The target is the C-terminal domain-containing protein of a BetI-type transcriptional repressor from Nonomuraea, and the sequence here may cover just one domain. Its binding site is mostly helical, with aromatic and aliphatic side chains lying among charged ones.

Target sequence: MRPPRRHHGGPGSSAAERLARLIRLSIPESGVEREEFVLWFEYFRVAIHGQIADADSAMADRFRQYFFDVIEQGVASGEFHPEDSPADIVEQLLGLLDGLGIAAVMGRRWMSCEHMHELVRDFAQNSLRVALPAARRV

The starting design is a 91-residue minibinder: MSKKLKKLKKLEKAVKKTLRSYGLDDPDKGLVRDVYVEDEELVVESNDGWEIRIDLDNLADFPIPADSPDLRFKAKKMGMLVVFIIVVNSN

A model of the two together, with the target as the first chain:
């Protein structure tokens, strides 16, 4: 039996639920997820030197679009109430994921993956004026 | 074998080597199950139920036929990393 709320934010889940899941999926919790994150940072290092500029720009735009689409969905549905533009919030969110991700992957004692997840969720909730549900796995 | 197919076989090896060096293809805990060339595309199969197919002539726009938003997001992340490896190992 499907929950009645599955129809509020589009097919299968609300914008708040979708955003909570995207944030959770961006946290490098397992050993293999940490290595994926390390490879992602090697990509940034190479991109800064201009070696992959055209492909990088198109890929970065499409990755950013996943977060932007969810935030726009929540604004349109009335779930999210941002004061800042959705585009600026997405840039802040991605910047936070990158910066906190570096600290977590480096093994800084003050930055666990759990703490990273908490800080990113707090930022999103404050910026969008929404309570995000717990990120569930099926 | 065609020049494109020769390039694909070289890139298949480079992708496998890079994923192995990061443990991303570990049989027990890795994200990637297999990488191979089929129908002039580089195919990456996951342990999680997604697959991507990358055409060297359109690296920026590889299709992601995953059934759920979560799988599409995971596939997008790995696909971008694979394209990164391809570009770095291309002249």
């Amino acid at each position: 039996m499907r929950p009645p709320r599955r129809h509020h934010g589009g097919p299968g889940s609300s914008a708040a639920e979708r955003l909570a899941r995207l944030i959770r999926l961006s946290i490098p919790e397992s050993g293999v997820e940490r290595e994926e994150f390390v490879l992602w940072f090697e990509y940034f290092r190479v991109a800064i030197h201009g070696q992959i500029a055209d492909a990088d720009s198109a890929m970065a735009d499409r990755f950013r679009q996943y977060f932007f689409d969810v935030i726009e969905q929540g604004v349109a549905s009335g779930e999210f109430h941002p004061e800042d533009s959705p585009a600026d919030i997405v840039e802040q969110l991605l910047g936070l994921l990158d910066g906190l991700g570096i600290a977590a992957v480096m093994g800084r004692r003050w930055m666990s993956c759990e703490h990273m997840h908490e800080l990113v969720r707090d930022f999103a909730q404050n910026s969008l004026r929404v309570a995000l549900p717990a990120a569930r796995r099926v | 074998m065609s020049k494109k197919l020769k390039k694909l076989k070289k890139l298949e090896k480079a992708v496998k080597k890079t994923l192995r060096s990061y443990g991303l293809d570990d049989p027990d805990k890795g994200l990637v199950r297999d990488v191979y060339v089929e129908d002039e595309e580089l195919v990456v199969e996951s342990n999680d139920g997604w697959e991507i197919r990358i055409d060297l002539d359109n690296l920026a726009d590889f299709p992601i036929p995953a059934d759920s938003p979560d799988l599409r997001f995971k596939a997008k992340k790995m696909g971008m990393l694979v394209v990164f490896i391809i570009v770095v190992n291309s002249n």

The binder's second helix supplies most of the interface, running from target R21 and L25 past W40, M59 and F63 to V46 and I52. Its first helix and loops add further contacts. Every structure and binding outcome described here is computed rather than measured. Each candidate is made from the template, meaning the best design so far, and compared with it.

The first candidate is F73->Y. In the binder's second helix, F73 nestles among target L22, L25, F63, Y66 and F67. What is the predicted net effect on binding?

Result: A large predicted loss, so F73 stays. The tyrosine hydrogen-bonds to target S26 but loses F67. The new bond probably cannot repay the cost of fitting a hydroxyl into this greasy pocket.

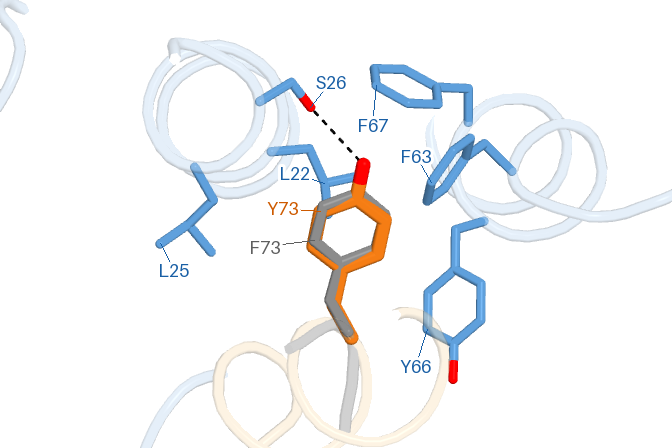
F73->Y, with the old side chain in gray, the new one in orange, and target residues including L25, S26 and F67 in blue. Throughout, dashed lines are the polar contacts of just the one model drawn; a bond that most other predictions lack is treated as absent in the text.

Next come M80->F and V87->Y, both in the second helix. M80 rests against target W40, M59 and F63, and V87 against target I52. Is the pair predicted to damage the interface?

Result: No, it is expected to benefit binding, and both mutations enter the template. F80 trades target F63 for Y43, Y87 adds target A53 and A55, and binder F84 now reaches target I52. The larger rings plausibly cover more nonpolar surface, though neither can be credited alone.

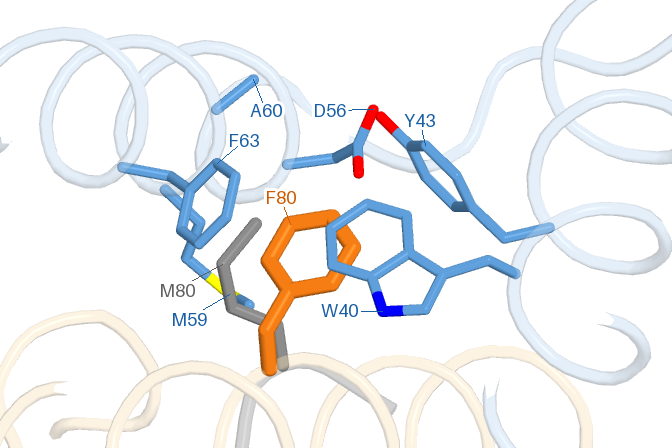
M80->F among target W40, Y43, M59 and F63.

R72->E changes a second-helix residue that only grazes target Y66, while F73->M replaces the ring beside target L22, L25, F63, Y66 and F67. Do they make a weaker binder in the prediction?

Result: Yes, a much weaker predicted binder, and the template stands. M73 keeps the same neighbors and E72 leans on target Y66, but binder K76 loses its packing against target R62 and Y66. Methionine may fill the pocket less snugly, although the charge reversal could also be responsible.

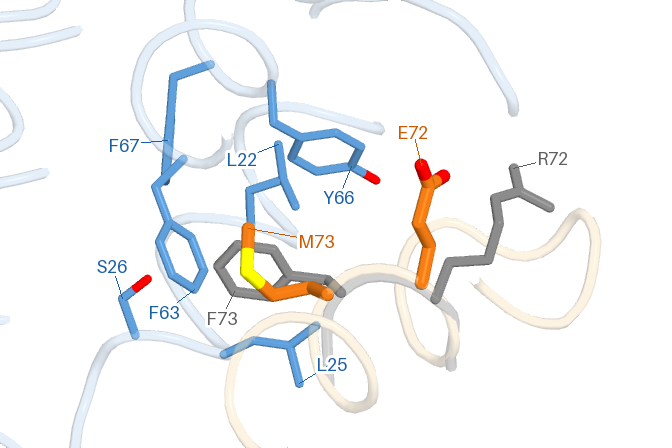
F73->M and R72->E, with target L22, L25, F63, Y66 and F67.

Binder L81, in the second helix, sits against target L39 and W40. True or false: L81->T changes predicted binding very little.

Result: False; predicted binding deteriorates sharply, and L81 is kept. This candidate cannot be placed reliably on the target, so its contacts are unknown. Threonine is probably too short and polar for this patch, and it is also less favorable in a helix.

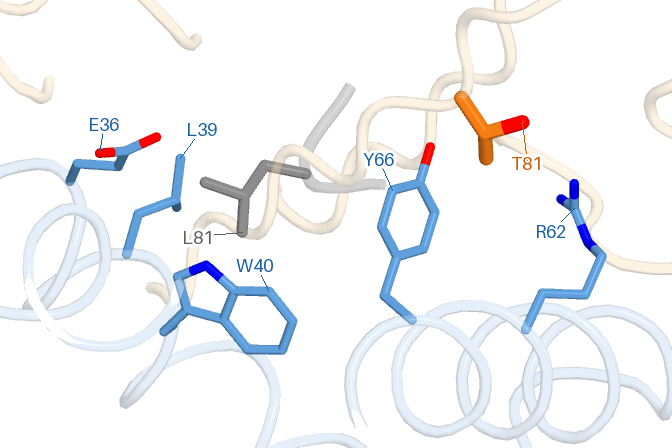
L81->T laid onto the template's pose, near target L39 and W40.

One turn along, binder F84 touches target E42, Y43, V46 and I52. What does F84->V do to modelled binding overall?

Result: A large net loss is predicted, with no dependable bound arrangement, so F84 remains. A small, branched valine presumably cannot span the surface that the ring covers.

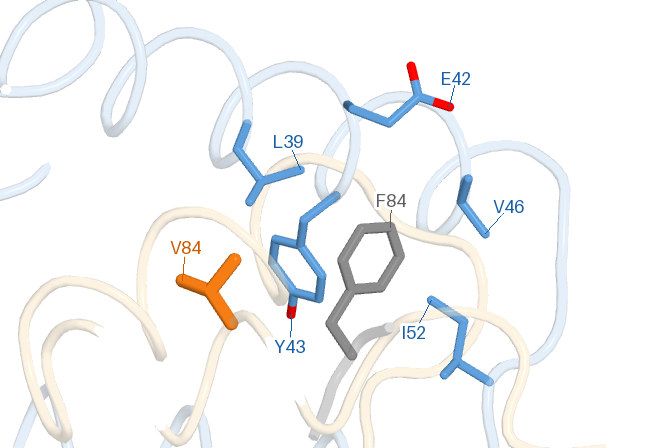
F84->V superimposed on the template's pose, with target E42, Y43, V46 and I52.

In the binder's first helix, Y22 lies against target V38 and L39. Should we expect Y22->T to harm the interface?

Result: Yes, predicted binding suffers badly, and the mutation is dropped. T22 merely brushes target E35, while binder L24 and L31 lose target E35 and E36, respectively. The tyrosine seems both to cover a hydrophobic patch and to help position the neighboring loop.

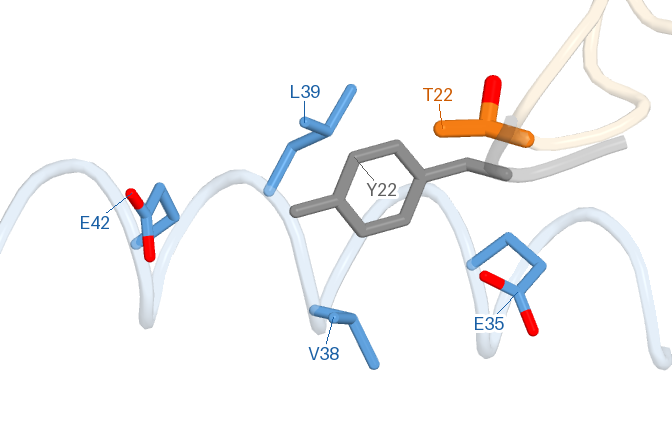
Y22->T beside target E35, V38 and L39.

Binder K76, in the second helix, contacts target R62 and Y66, with its positive charge near the arginine's. Does K76->F weaken predicted binding?

Result: Not weaker; it is predicted to be stronger, in fact, and F76 joins the template. The ring keeps both neighbors and adds target M59 and F63. Elsewhere, binder A60 reaches target M59, binder K77 meets target W40, and binder F62 makes a backbone hydrogen bond to target R62. The likely explanation is relief of charge repulsion together with added hydrophobic packing.

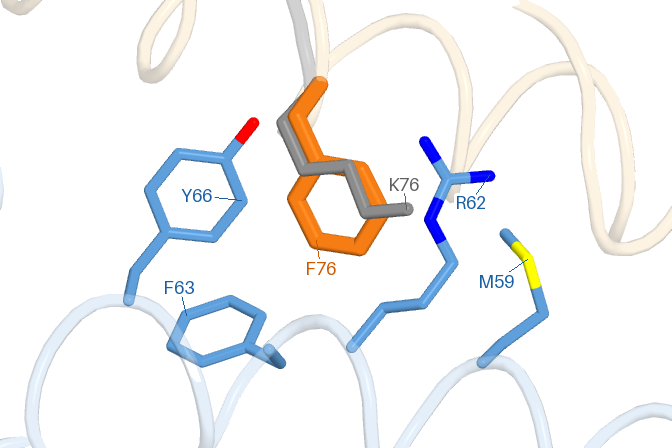
K76->F among target M59, R62, F63 and Y66.

S68->N alters a binder loop residue that skims target H8. It comes with F80->L, where the ring now touches target W40, Y43, M59 and F63. True or false: predicted binding hardly moves.

Result: False; predicted binding declines, and neither mutation is kept. N68 has no lasting contact, L80 loses target Y43, and binder A60 and F62 slip off target M59. Leucine's shorter reach may be the cause, but the loop mutation cannot be excluded.

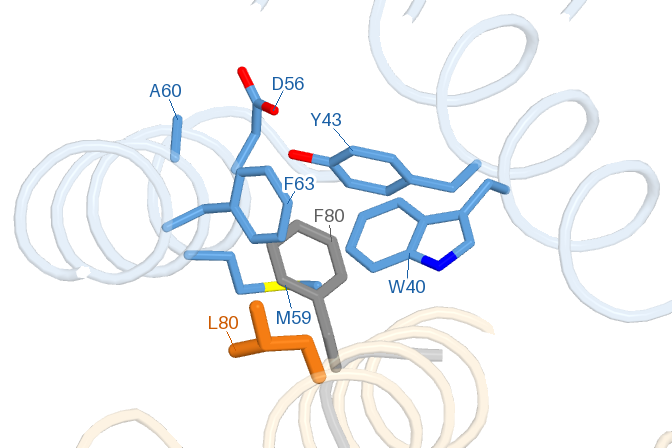
F80->L with target W40, Y43, M59 and F63.

P69->L and V83->Y both fall in the second helix. P69 has no consistent partner on the target, and V83 touches target M59. What is their net effect on computed binding?

Result: Essentially no predicted effect, so the template is unchanged. L69 meets target R18, L22 and Y66. Y83 keeps target M59, adds A55 and D56, and hydrogen-bonds to the D56 backbone. Meanwhile, binder M78 loses target E36 and binder Y87 loses target A55, so gains and losses may cancel.

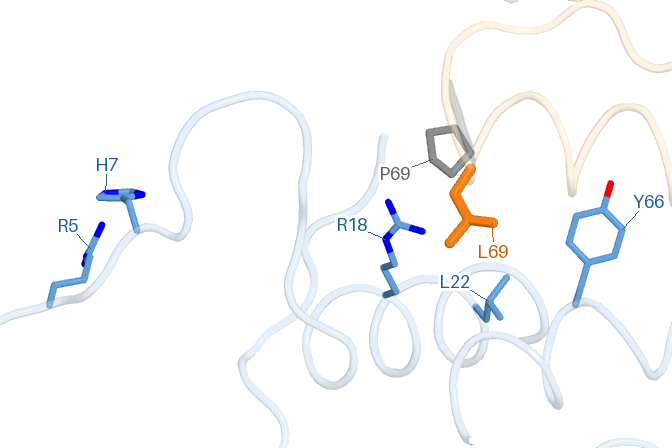
P69->L near target R18, L22 and Y66.

L81->H swaps the binder leucine lying against target L39 and W40 for a polar ring. Does the modelled interface suffer?

Result: Yes, binding is predicted to suffer greatly, and L81 stays. No trustworthy placement emerges from which to read contacts. Since threonine and histidine differ in shape but fare alike, the position probably needs a hydrophobic side chain.

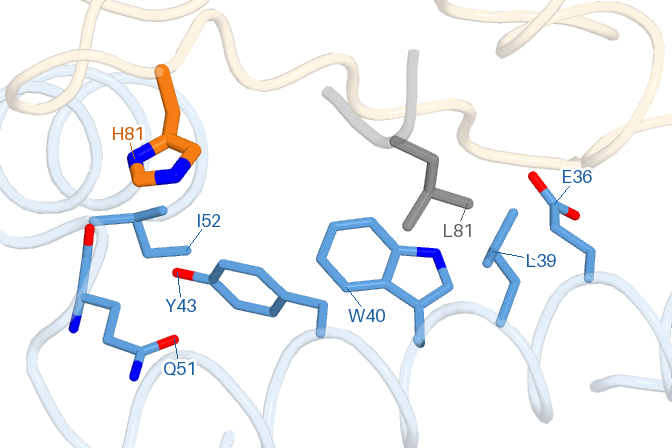
L81->H overlaid on the template's pose, with target E36, L39, W40 and Y43.

Early in the second helix, binder D70 forms a salt bridge with target R21 and touches L25. Farther along, binder F84 meets target E42, Y43, V46 and I52. Is D70->E with F84->L predicted to give a weaker binder?

Result: Yes, a far weaker one in the prediction, and both are discarded. E70 preserves the salt bridge and adds target V138, whereas L84 retains only target Y43. That makes the lost ring the likelier cause, though this pair does not isolate it.

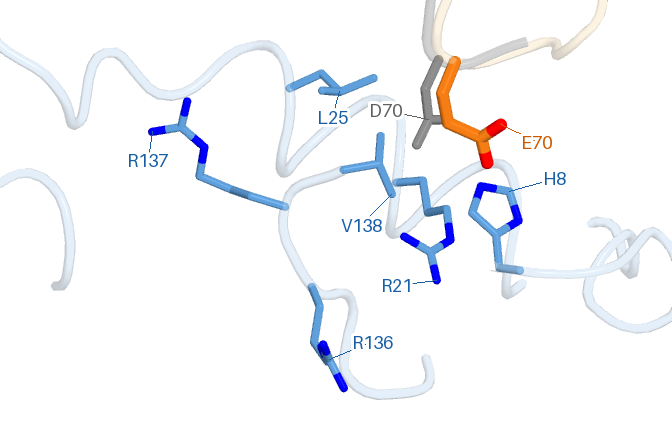
D70->E with target R21, L25 and V138.

D61->E lengthens a binder loop residue in slight contact with target R62. Alongside it, F80->M restores methionine in place of the ring touching target W40, Y43, M59 and F63. True or false: computed binding stays much the same.

Result: False; computed binding falls steeply, and the template holds. E61 remains marginal, while M80 loses target Y43, as leucine did. This suggests that reaching Y43 matters, although a second mutation again clouds the comparison.

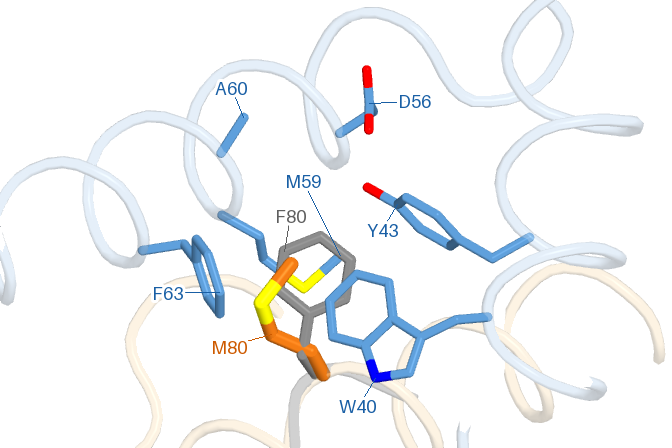
F80->M amid target W40, Y43, M59 and F63.

P69->E puts a negative charge where the binder's proline makes no regular target contact. What is the expected net change in binding?

Result: No appreciable change is predicted, and P69 is retained. E69 forms a salt bridge with target R18, and binder D70 gains one with target R24. Such pairs may yield little here because the charges are already well accommodated by water.

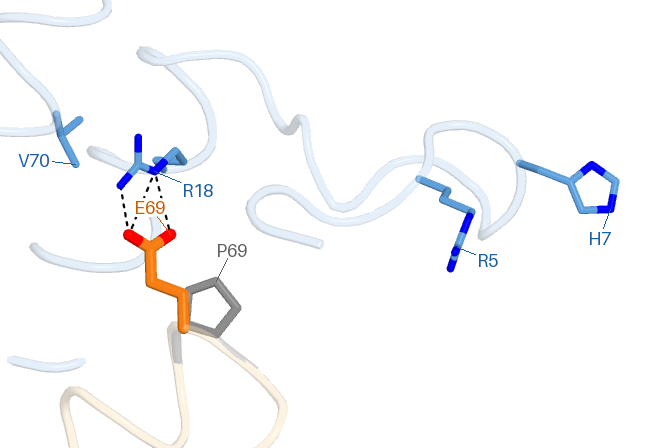
P69->E with target R5, H7 and R18.

Binder M78, in the second helix, rests on target E36. Would M78->S be predicted to damage the interface?

Result: Yes, modelled binding suffers heavily, so M78 stays. S78 scarcely reaches target E36, binder L24 loses that same partner, and binder K77 and L81 both lose target W40. The methionine may support the surrounding packing more than its modest direct contact suggests.

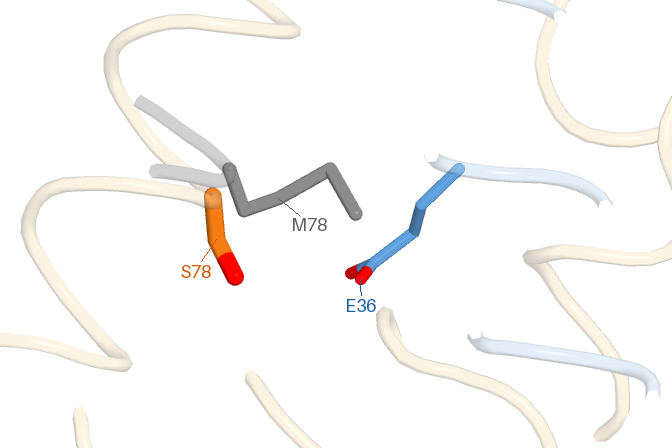
M78->S beside target E36.

F80->W enlarges the binder ring that sits among target W40, Y43, M59 and F63. Is the candidate expected to bind more weakly?

Result: Yes, it is a weaker predicted binder, and F80 is kept. W80 holds the same partners and adds target A60, but the binder's own A60, M78 and Y87 lose target M59, E36 and A55, respectively. The bulkier ring perhaps nudges the rest of the interface out of place.

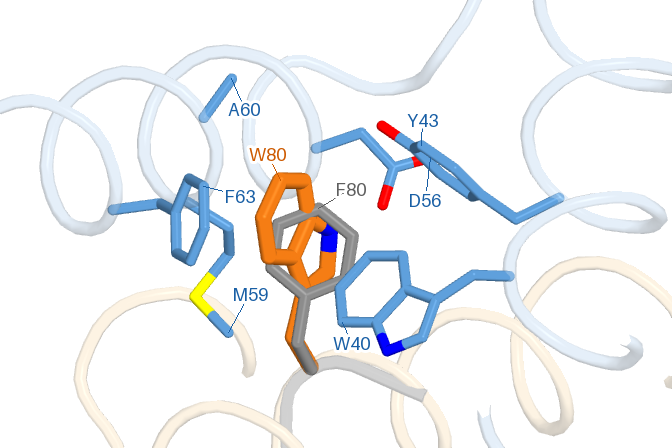
F80->W with target W40, Y43, M59, A60 and F63.

G30->V and S68->A are both in binder loops, where G30 lightly touches target V32 and S68 grazes target H8. True or false: they make little difference to predicted binding.

Result: False; predicted binding worsens greatly, and neither is adopted. Neither new residue keeps a stable target contact, and binder D70, M78 and F80 lose target L25, E36 and F63, respectively. The faint original contacts do not explain so large a loss. One possibility is that the loop needs glycine's backbone flexibility.

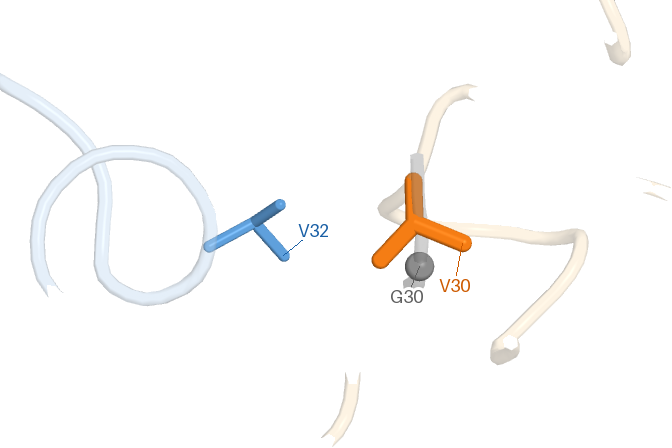
G30->V near target V32.

F84->I puts a branched aliphatic side chain in place of the binder ring contacting target E42, Y43, V46 and I52. How does predicted binding come out on balance?

Result: A large predicted loss, with the bound position left uncertain, so the template stays. Taken with the valine and leucine candidates, this suggests that hydrophobicity alone is insufficient and that the ring's reach and flat shape matter.

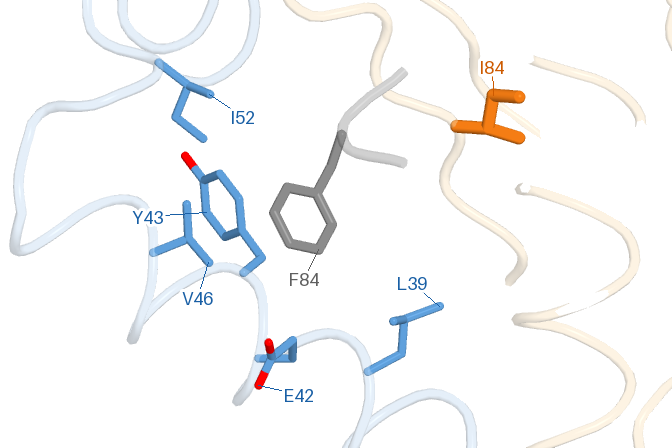
F84->I placed on the template's pose, with target E42, Y43, V46 and I52.

Binder F62, in a loop, lies against target M59 and makes a backbone hydrogen bond to target R62. Does F62->S weaken modelled binding?

Result: Yes, modelled binding is weaker, and F62 remains. S62 has only a glancing contact with target R62. Serine has the same backbone groups available, so the ring probably helps hold the loop where that hydrogen bond can form.

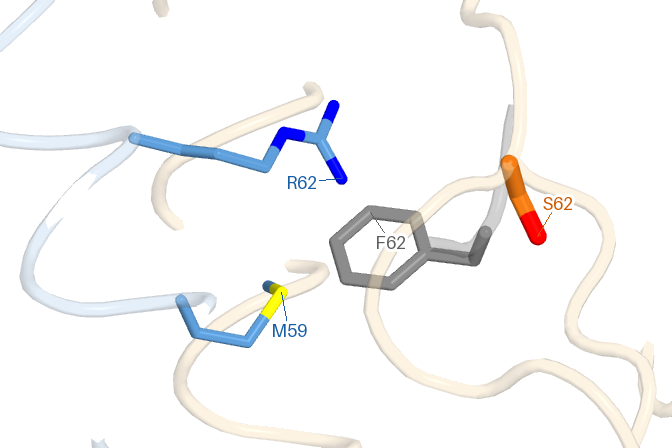
F62->S with target M59 and R62.

The best design overall carries M80->F, V87->Y and K76->F. It is predicted to bind far better than the starting design, and its interface is modelled with confidence.

Final sequence: MSKKLKKLKKLEKAVKKTLRSYGLDDPDKGLVRDVYVEDEELVVESNDGWEIRIDLDNLADFPIPADSPDLRFKAFKMGFLVVFIIYVNSN

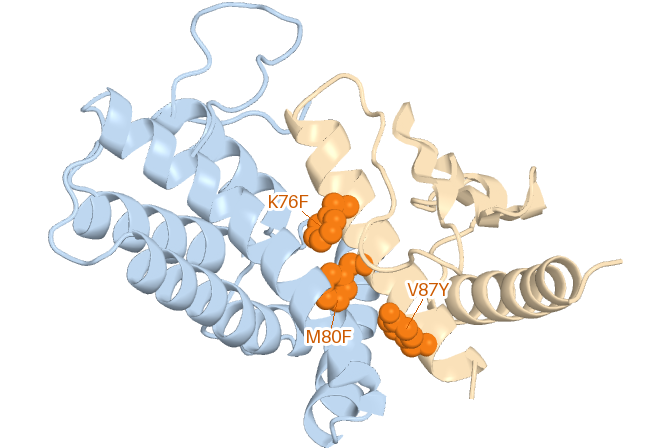
The final complex, with the target in pale blue, the binder in pale orange, and the side chains changed by K76->F, M80->F and V87->Y as orange spheres.

For this target, the predictions favor a helix with a broad hydrophobic face rich in aromatic rings. Binder F73 fills the pocket formed by target L22, L25, F63, Y66 and F67, and binder F84 spans target E42, Y43, V46 and I52. Between them, position 76 does better with phenylalanine than with a positive charge beside target R62, and position 81 favors leucine against target L39 and W40. Phenylalanine at 80, which arrived together with Y87, appears long enough to reach target Y43 without tryptophan's bulk.

The predictions also favor keeping the binder's supporting residues Y22, F62 and M78 and, less certainly, G30 and S68 in its loops. They argue against shrinking the hydrophobic anchors or adding polar groups at 73 and 81. Extra contacts are no guarantee of progress: a new salt bridge at binder position 69 leaves predicted binding about the same, and a new hydrogen bond at 73 accompanies a large predicted loss.